# Fitting a nanobody to a methyltransferase DNA-binding domain

A lone tryptophan, flanked by leucines and glutamates, marks the largely helical site on this target, a bacterial methylated-DNA-[protein]-cysteine S-methyltransferase DNA binding domain-containing protein. All structures and binding outcomes here are computer predictions, not measurements.

Target sequence: MTETTQRIIEQILAVPKGKVSTYRDIAARAGLPNGARQTVMVLHSMSEKYSLPWYRIIRSNGTIALEGEGRELQISLLRTEGVKVSRQGRIDLNKYLVKN

Starting nanobody: EVQLQASGGGLVQAGGSLRLSCAASGREPNIFEMAWFRQAPGKEREFVTAINLKGPIFSYTDSVKGRFTISRDNAKNTVYLEMNSLKPEDTAVYYCATFRLIPYVDQTTRKIKIYWGQGTQVTVSS

The predicted pose of the binder on its target:
Amino acid sequence: MTETTQRIIEQILAVPKGKVSTYRDIAARAGLPNGARQTVMVLHSMSEKYSLPWYRIIRSNGTIALEGEGRELQISLLRTEGVKVSRQGRIDLNKYLVKN
Amino acid sequence: EVQLQASGGGLVQAGGSLRLSCAASGREPNIFEMAWFRQAPGKEREFVTAINLKGPIFSYTDSVKGRFTISRDNAKNTVYLEMNSLKPEDTAVYYCATFRLIPYVDQTTRKIKIYWGQGTQVTVSS
């Protein structure tokens, strides 16, 4: 596992229950500006092995990237953690975005 | 393809208990999360609980906390839902589901493939 992948995993794991982060912010904190794609690749390949809280990672505009039934699953998981998700699939980043 | 078989539903009096089972089979049943959903008549399907491959449990929906317990037997590729202190509002068709990420085609994560089992009816009479 590359050092970059390890750092991305660590940043995803650092997102606390009841908060969200973005694909871009995770990558940027791992040293990879504009690395949102790498965050997605790590979520896809490593979530099972490391039990990553993949559902806490959303788009920078406060919306859910997954579609269809996957979107509904992510919304359900977020709501069980106390994260409000609107009927339109929006999350108030002022309230729920993890901050440094 | 992954195939899911849910079983263990039935009719029970309020305060009673049931144990649901969801067995995964098929070619390449490499799944990392299994979940229970339920759908009452006239309502949308709702999330109940989920468990991942290593056993940490995601949250339970509030209405079932303390009454329902999810568990996993990896040797049998089976997930169980122990339902205690059942209430009439628990009446629903219970579905098990599993999911895996589908290969990403562009810069968006648009798809997650959910495999649904056939539902099992749980009816709780007062």

Numbering is sequential along each chain. Every substitution is in the nanobody, and each variant is built on the running best, initially the starting design.

## The CDR2 and CDR3 loops

The first variant combines p.Pro103Leu and p.Gln107Gly in CDR3, where the original residues graze target His44 and Arg37, respectively. In silico it is about level with the running best and is set aside. Leu103 packs against target Val40 and His44, and the binder's Leu101 backbone hydrogen-bonds to that histidine, without evident benefit.

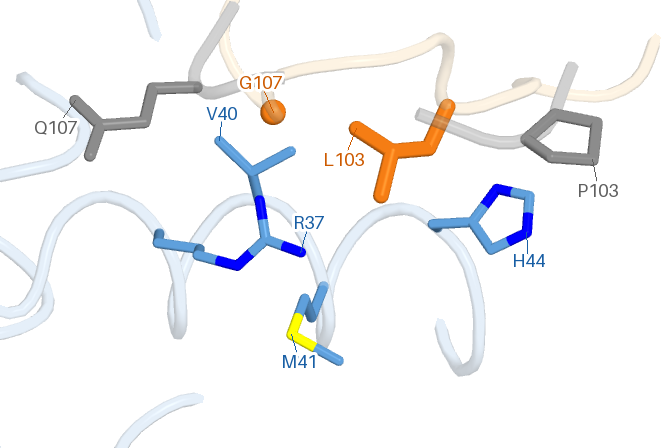
Substitutions p.Pro103Leu and p.Gln107Gly, with old side chains gray, new ones orange, and target Arg37, Val40, Met41 and His44 blue. These views use one predicted model apiece and draw its polar contacts as dashes; only those that persist from model to model count as bonds in the text.

Next, p.Ser59Gln replaces a CDR2 serine resting on target Thr80, while p.Leu101Thr replaces a CDR3 leucine brushing target Leu43 and His44. The variant underperforms in silico. It cannot be placed reliably on the target, so contacts offer no explanation.

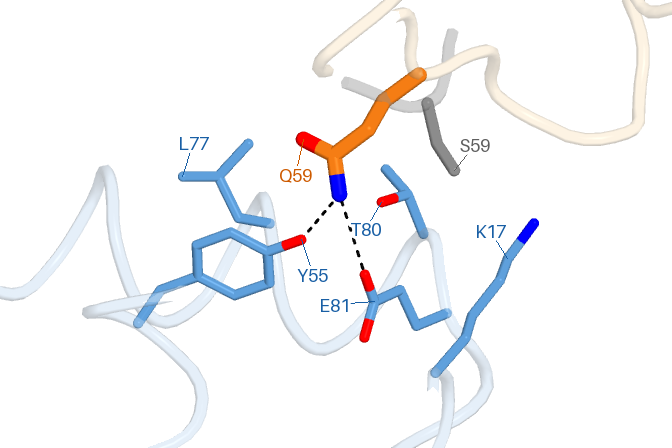
The p.Ser59Gln site with target Tyr55, Leu77, Thr80 and Glu81.

The pair p.Lys54Arg and p.Thr109Asp alters a CDR2 lysine skimming target Glu48 through Ser51 and a CDR3 threonine just reaching target Ala65. In silico, it underperforms. Its pose is uncertain, and neither substitution can be blamed individually.

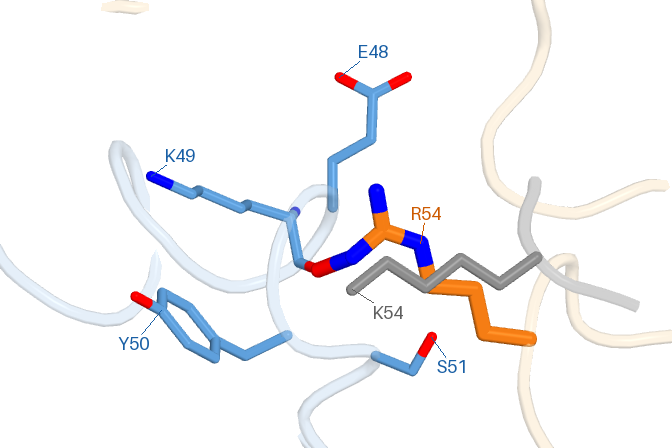
The p.Lys54Arg site with target Glu48, Lys49, Tyr50 and Ser51.

In CDR3, p.Phe99Tyr adds a hydroxyl to a ring lying against target Trp54 and Leu73. Predicted binding hardly changes, and phenylalanine stays. Tyrosine keeps both contacts and binder Phe32 also meets the tryptophan, suggesting that the hydroxyl is tolerated but adds little.

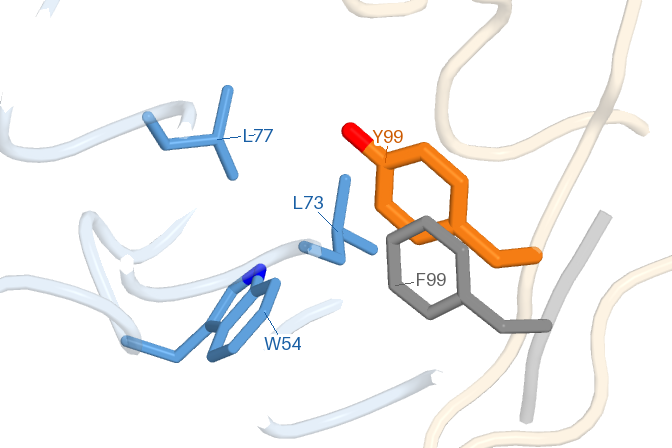
Substitution p.Phe99Tyr beside target Trp54, Leu73 and Leu77.

With p.Pro56Asn and p.Ile102Leu, the changes fall on a CDR2 proline lacking a steady partner and a CDR3 isoleucine grazing target His44. The result is a near tie in silico, and neither is kept. Asn56 finds no partner either, and a backbone hydrogen bond from Leu102 to target His44 brings no clear advantage.

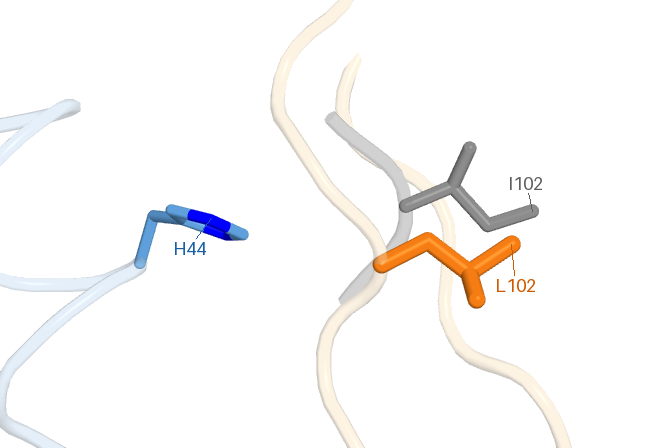
Substitution p.Ile102Leu beside target His44.

Two large rings enter CDR3 through p.Lys111Trp and p.Ile114Trp, where lysine lightly touches target Leu66 and isoleucine rests on target Glu69. The variant roughly matches the running best in silico and is not adopted. Trp111 packs against target His44 and Leu66, and Trp114 still meets target Glu69. However, the pose shifts and binder Ile112 leaves target Gly70, so gains and losses may cancel.

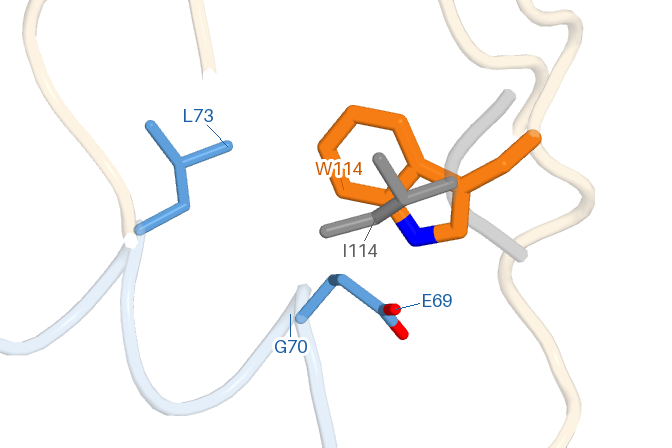
Substitution p.Ile114Trp with target Glu69, Gly70 and Leu73.

## The target's Glu48 and Glu69

Substitutions p.Phe32Asn in CDR1 and p.Ile114Leu in CDR3 change residues lying against target Glu48 and Glu69, respectively. This variant outperforms in silico and becomes the running best. Both new residues keep the same partners. A polar amide plausibly suits a carboxylate better than a phenyl ring does, although leucine's different branching could also contribute.

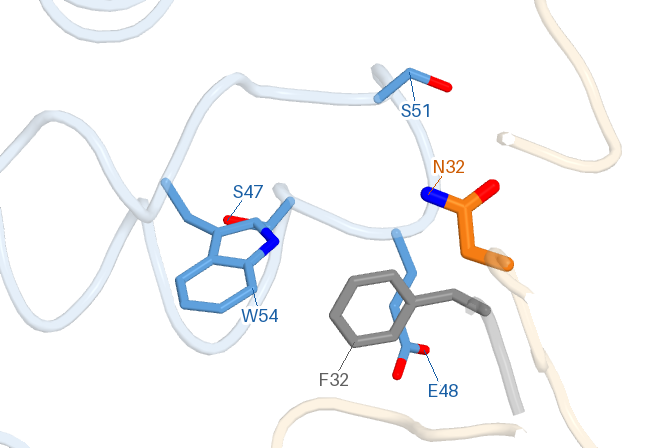
Substitution p.Phe32Asn with target Ser47, Glu48, Ser51 and Trp54.

## CDR3 and the neighboring loops

The next variant carries p.Ser59Asp, at the contact with target Thr80, and p.Arg110Gly, which removes a CDR3 arginine packed against target Ala65 and Leu66 near the like-charged target Arg59. It underperforms heavily in silico. No dependable pose emerges, so lost arginine packing is only a possible cause. Both replacements of Ser59 accompany setbacks, but neither is tested alone.

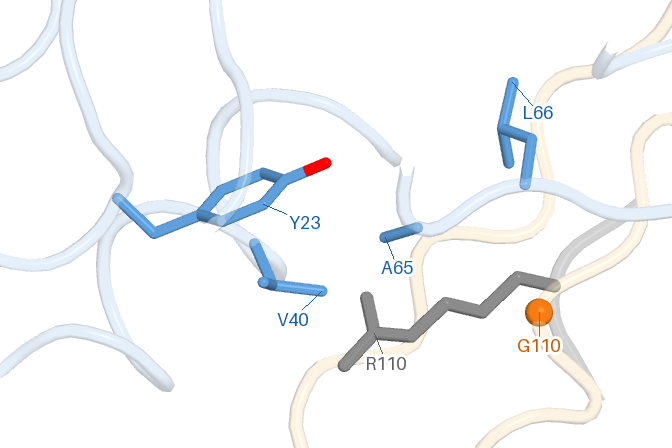
The p.Arg110Gly site with target Tyr23, Val40, Ala65 and Leu66.

In CDR2, p.Asn52Thr replaces a hydrogen-bond partner of target Ser51, while p.Pro103His replaces the proline grazing target His44. Together they underperform in silico. Losing that bond or proline's rigidity might matter, but the pose is too uncertain to tell.

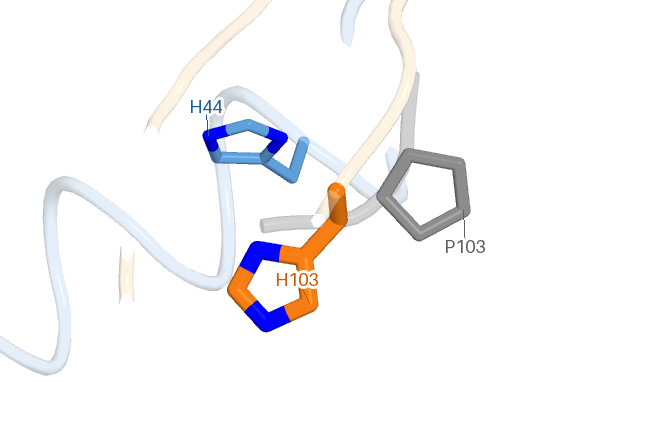
Substitution p.Pro103His near target His44, with the variant laid onto the earlier design's pose.

Within CDR3, p.Gln107Gly removes a side chain that now has no steady contact, and p.Arg110Leu replaces the arginine beside target Arg59, Ala65 and Leu66. In silico the pair outperforms by a wide margin, and both are carried forward.

Leu110 settles against target Tyr23, Val40 and Leu43, and its backbone hydrogen-bonds to the tyrosine. Gly107 only brushes target Arg37 and Val40. Elsewhere, binder Pro103 meets target Val40, framework Phe37 meets target Leu73, and the binder's Leu101 backbone bonds to target His44. Leucine probably trades charge repulsion for hydrophobic packing, while glycine may help the loop adjust. The earlier variant containing Gly107 shows no gain, but neither substitution is isolated.

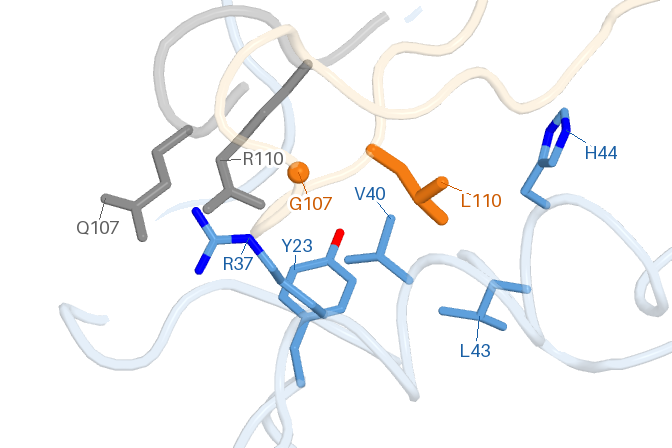
Substitutions p.Arg110Leu and p.Gln107Gly with target Tyr23, Arg37, Val40, Leu43 and His44, the old binder laid onto the new pose.

On this background, p.Lys54Arg and p.Pro103Leu change a lysine resting on target Ser51 and a proline against target Val40 and His44. The combination underperforms in silico. Arg54 hydrogen-bonds to the target's Tyr50 backbone, but Leu103 keeps only target His44. The recently gained binder Phe37 and Leu101 contacts disappear, as does the salt bridge from framework Arg45 to target Glu69, and these losses may outweigh the gains.

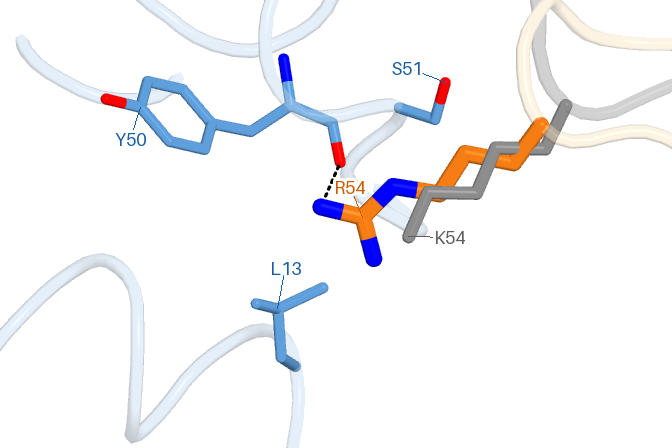
Substitution p.Lys54Arg with target Leu13, Tyr50 and Ser51.

Alone, p.Pro103Leu replaces the same proline against target Val40 and His44. It too underperforms in silico. Leucine contacts target Met41 and His44, yet the same Phe37, Arg45 and Leu101 interactions vanish from the binder. Proline likely supports the loop's new fit, which would explain why leucine is tolerated earlier, when proline is scarcely engaged.

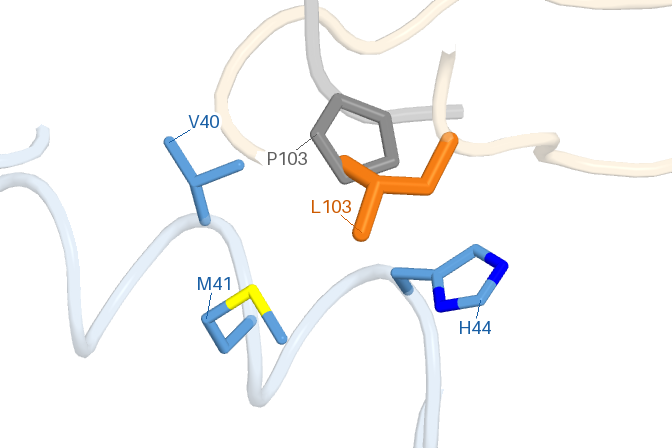
Substitution p.Pro103Leu with target Val40, Met41 and His44.

The pairing of p.Ile31Glu and p.Asp106Ser changes a CDR1 residue without steady contacts and a CDR3 residue whose backbone bonds to target Arg37. This variant underperforms the running best in silico. Glu31 approaches target Glu48, which loses its hydrogen bond to binder Asn32, and Ser106 disengages. Repulsion between the glutamates and the loss of an acidic neighbor for the arginine are both plausible causes.

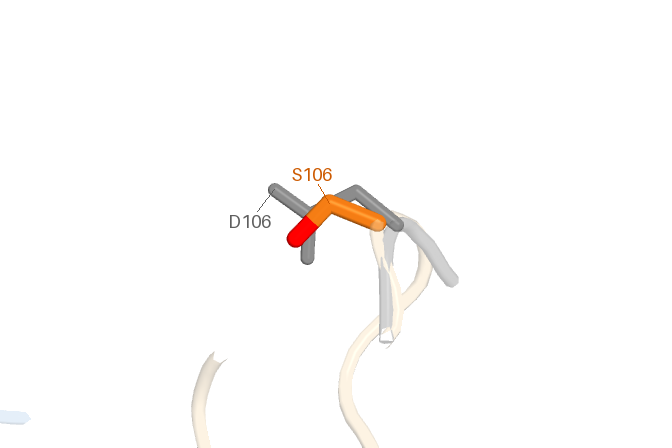
Substitution p.Asp106Ser, with no target residue close enough to be drawn.

With p.Ile112Leu, a methyl branch moves in a CDR3 side chain seated on target Trp54 and Gly70. The variant underperforms sharply in silico. Leucine keeps both partners and adds target Leu66 and Leu73, but binder Pro103, Thr108 and Thr109 lose their packing against target Val40, Arg37 and Tyr23, respectively. Isoleucine's shape may position the whole loop, so extra local contacts can mislead.

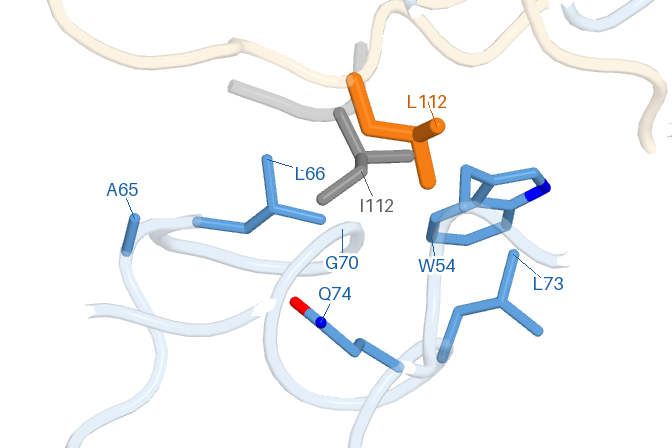
Substitution p.Ile112Leu among target Trp54, Leu66, Gly70 and Leu73.

## CDR2 beside the target's Ser51

Substitution p.Leu53Gln puts a polar side chain where leucine grazes target Glu48 and Ser51. In silico little changes, and leucine stays. Glutamine also touches only lightly. Binder Arg45 loses its salt bridge to target Glu69, suggesting that this bridge alone is not decisive.

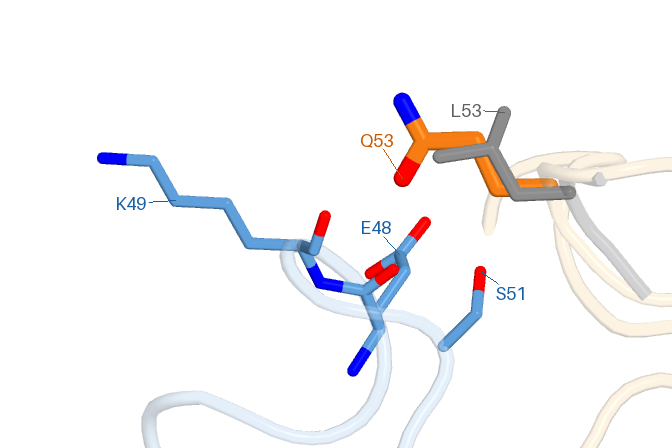
Substitution p.Leu53Gln with target Glu48, Lys49 and Ser51.

At the same lightly engaged position, p.Leu53Gly removes the side chain. It outperforms in silico and becomes the running best. Glycine itself makes little contact, but binder Asn52 now hydrogen-bonds to target Trp54, and binder Lys54 gains packing and a backbone-to-backbone hydrogen bond with target Glu48. Since glutamine brings no gain, glycine's small size or backbone freedom probably lets its neighbors settle.

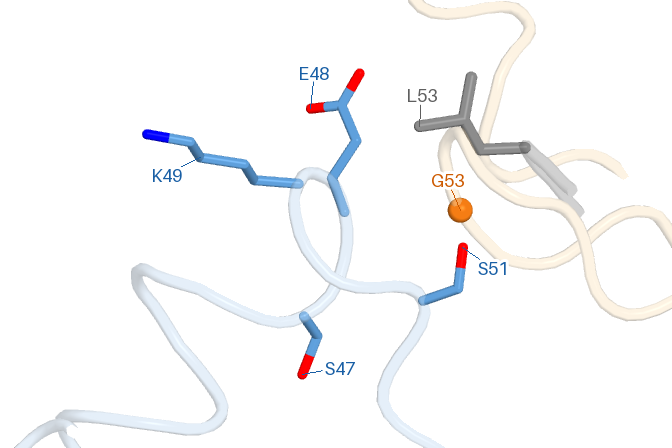
Substitution p.Leu53Gly with target Ser47, Glu48, Lys49 and Ser51.

## The whole interface

The best design overall carries p.Phe32Asn, p.Leu53Gly, p.Gln107Gly, p.Arg110Leu and p.Ile114Leu, and far outperforms the start in silico, with a confidently predicted interface.

Final nanobody: EVQLQASGGGLVQAGGSLRLSCAASGREPNINEMAWFRQAPGKEREFVTAINGKGPIFSYTDSVKGRFTISRDNAKNTVYLEMNSLKPEDTAVYYCATFRLIPYVDGTTLKIKLYWGQGTQVTVSS

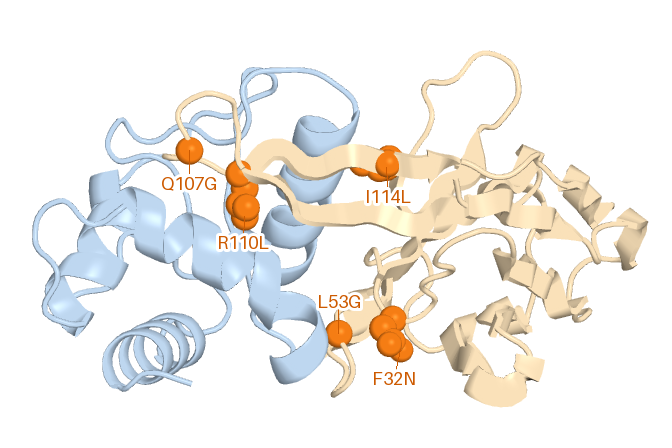
The final complex, with the target pale blue, the binder pale orange and side chains that differ from the start as orange spheres.

The predictions favor a hydrophobic center, with an aromatic ring at binder position 99 and isoleucine at 112 against target Trp54, and framework Phe37 and Phe47 against target Leu73. In CDR3 they favor leucine at 110 against target Tyr23 and Leu43, together with glycine at 107, and proline at 103 against target Val40 and His44.

Polar groups complete the modelled fit. Binder Asn32 and the CDR2 backbone beside Gly53 hydrogen-bond to target Glu48, while framework Arg45 and Trp116 engage target Glu69 alongside binder Leu114.

The predictions disfavor leucine at 112, or at 103 once CDR3 is seated. More tentatively, they argue against replacing binder Ser59 or placing like charges near target Glu48 and Arg59.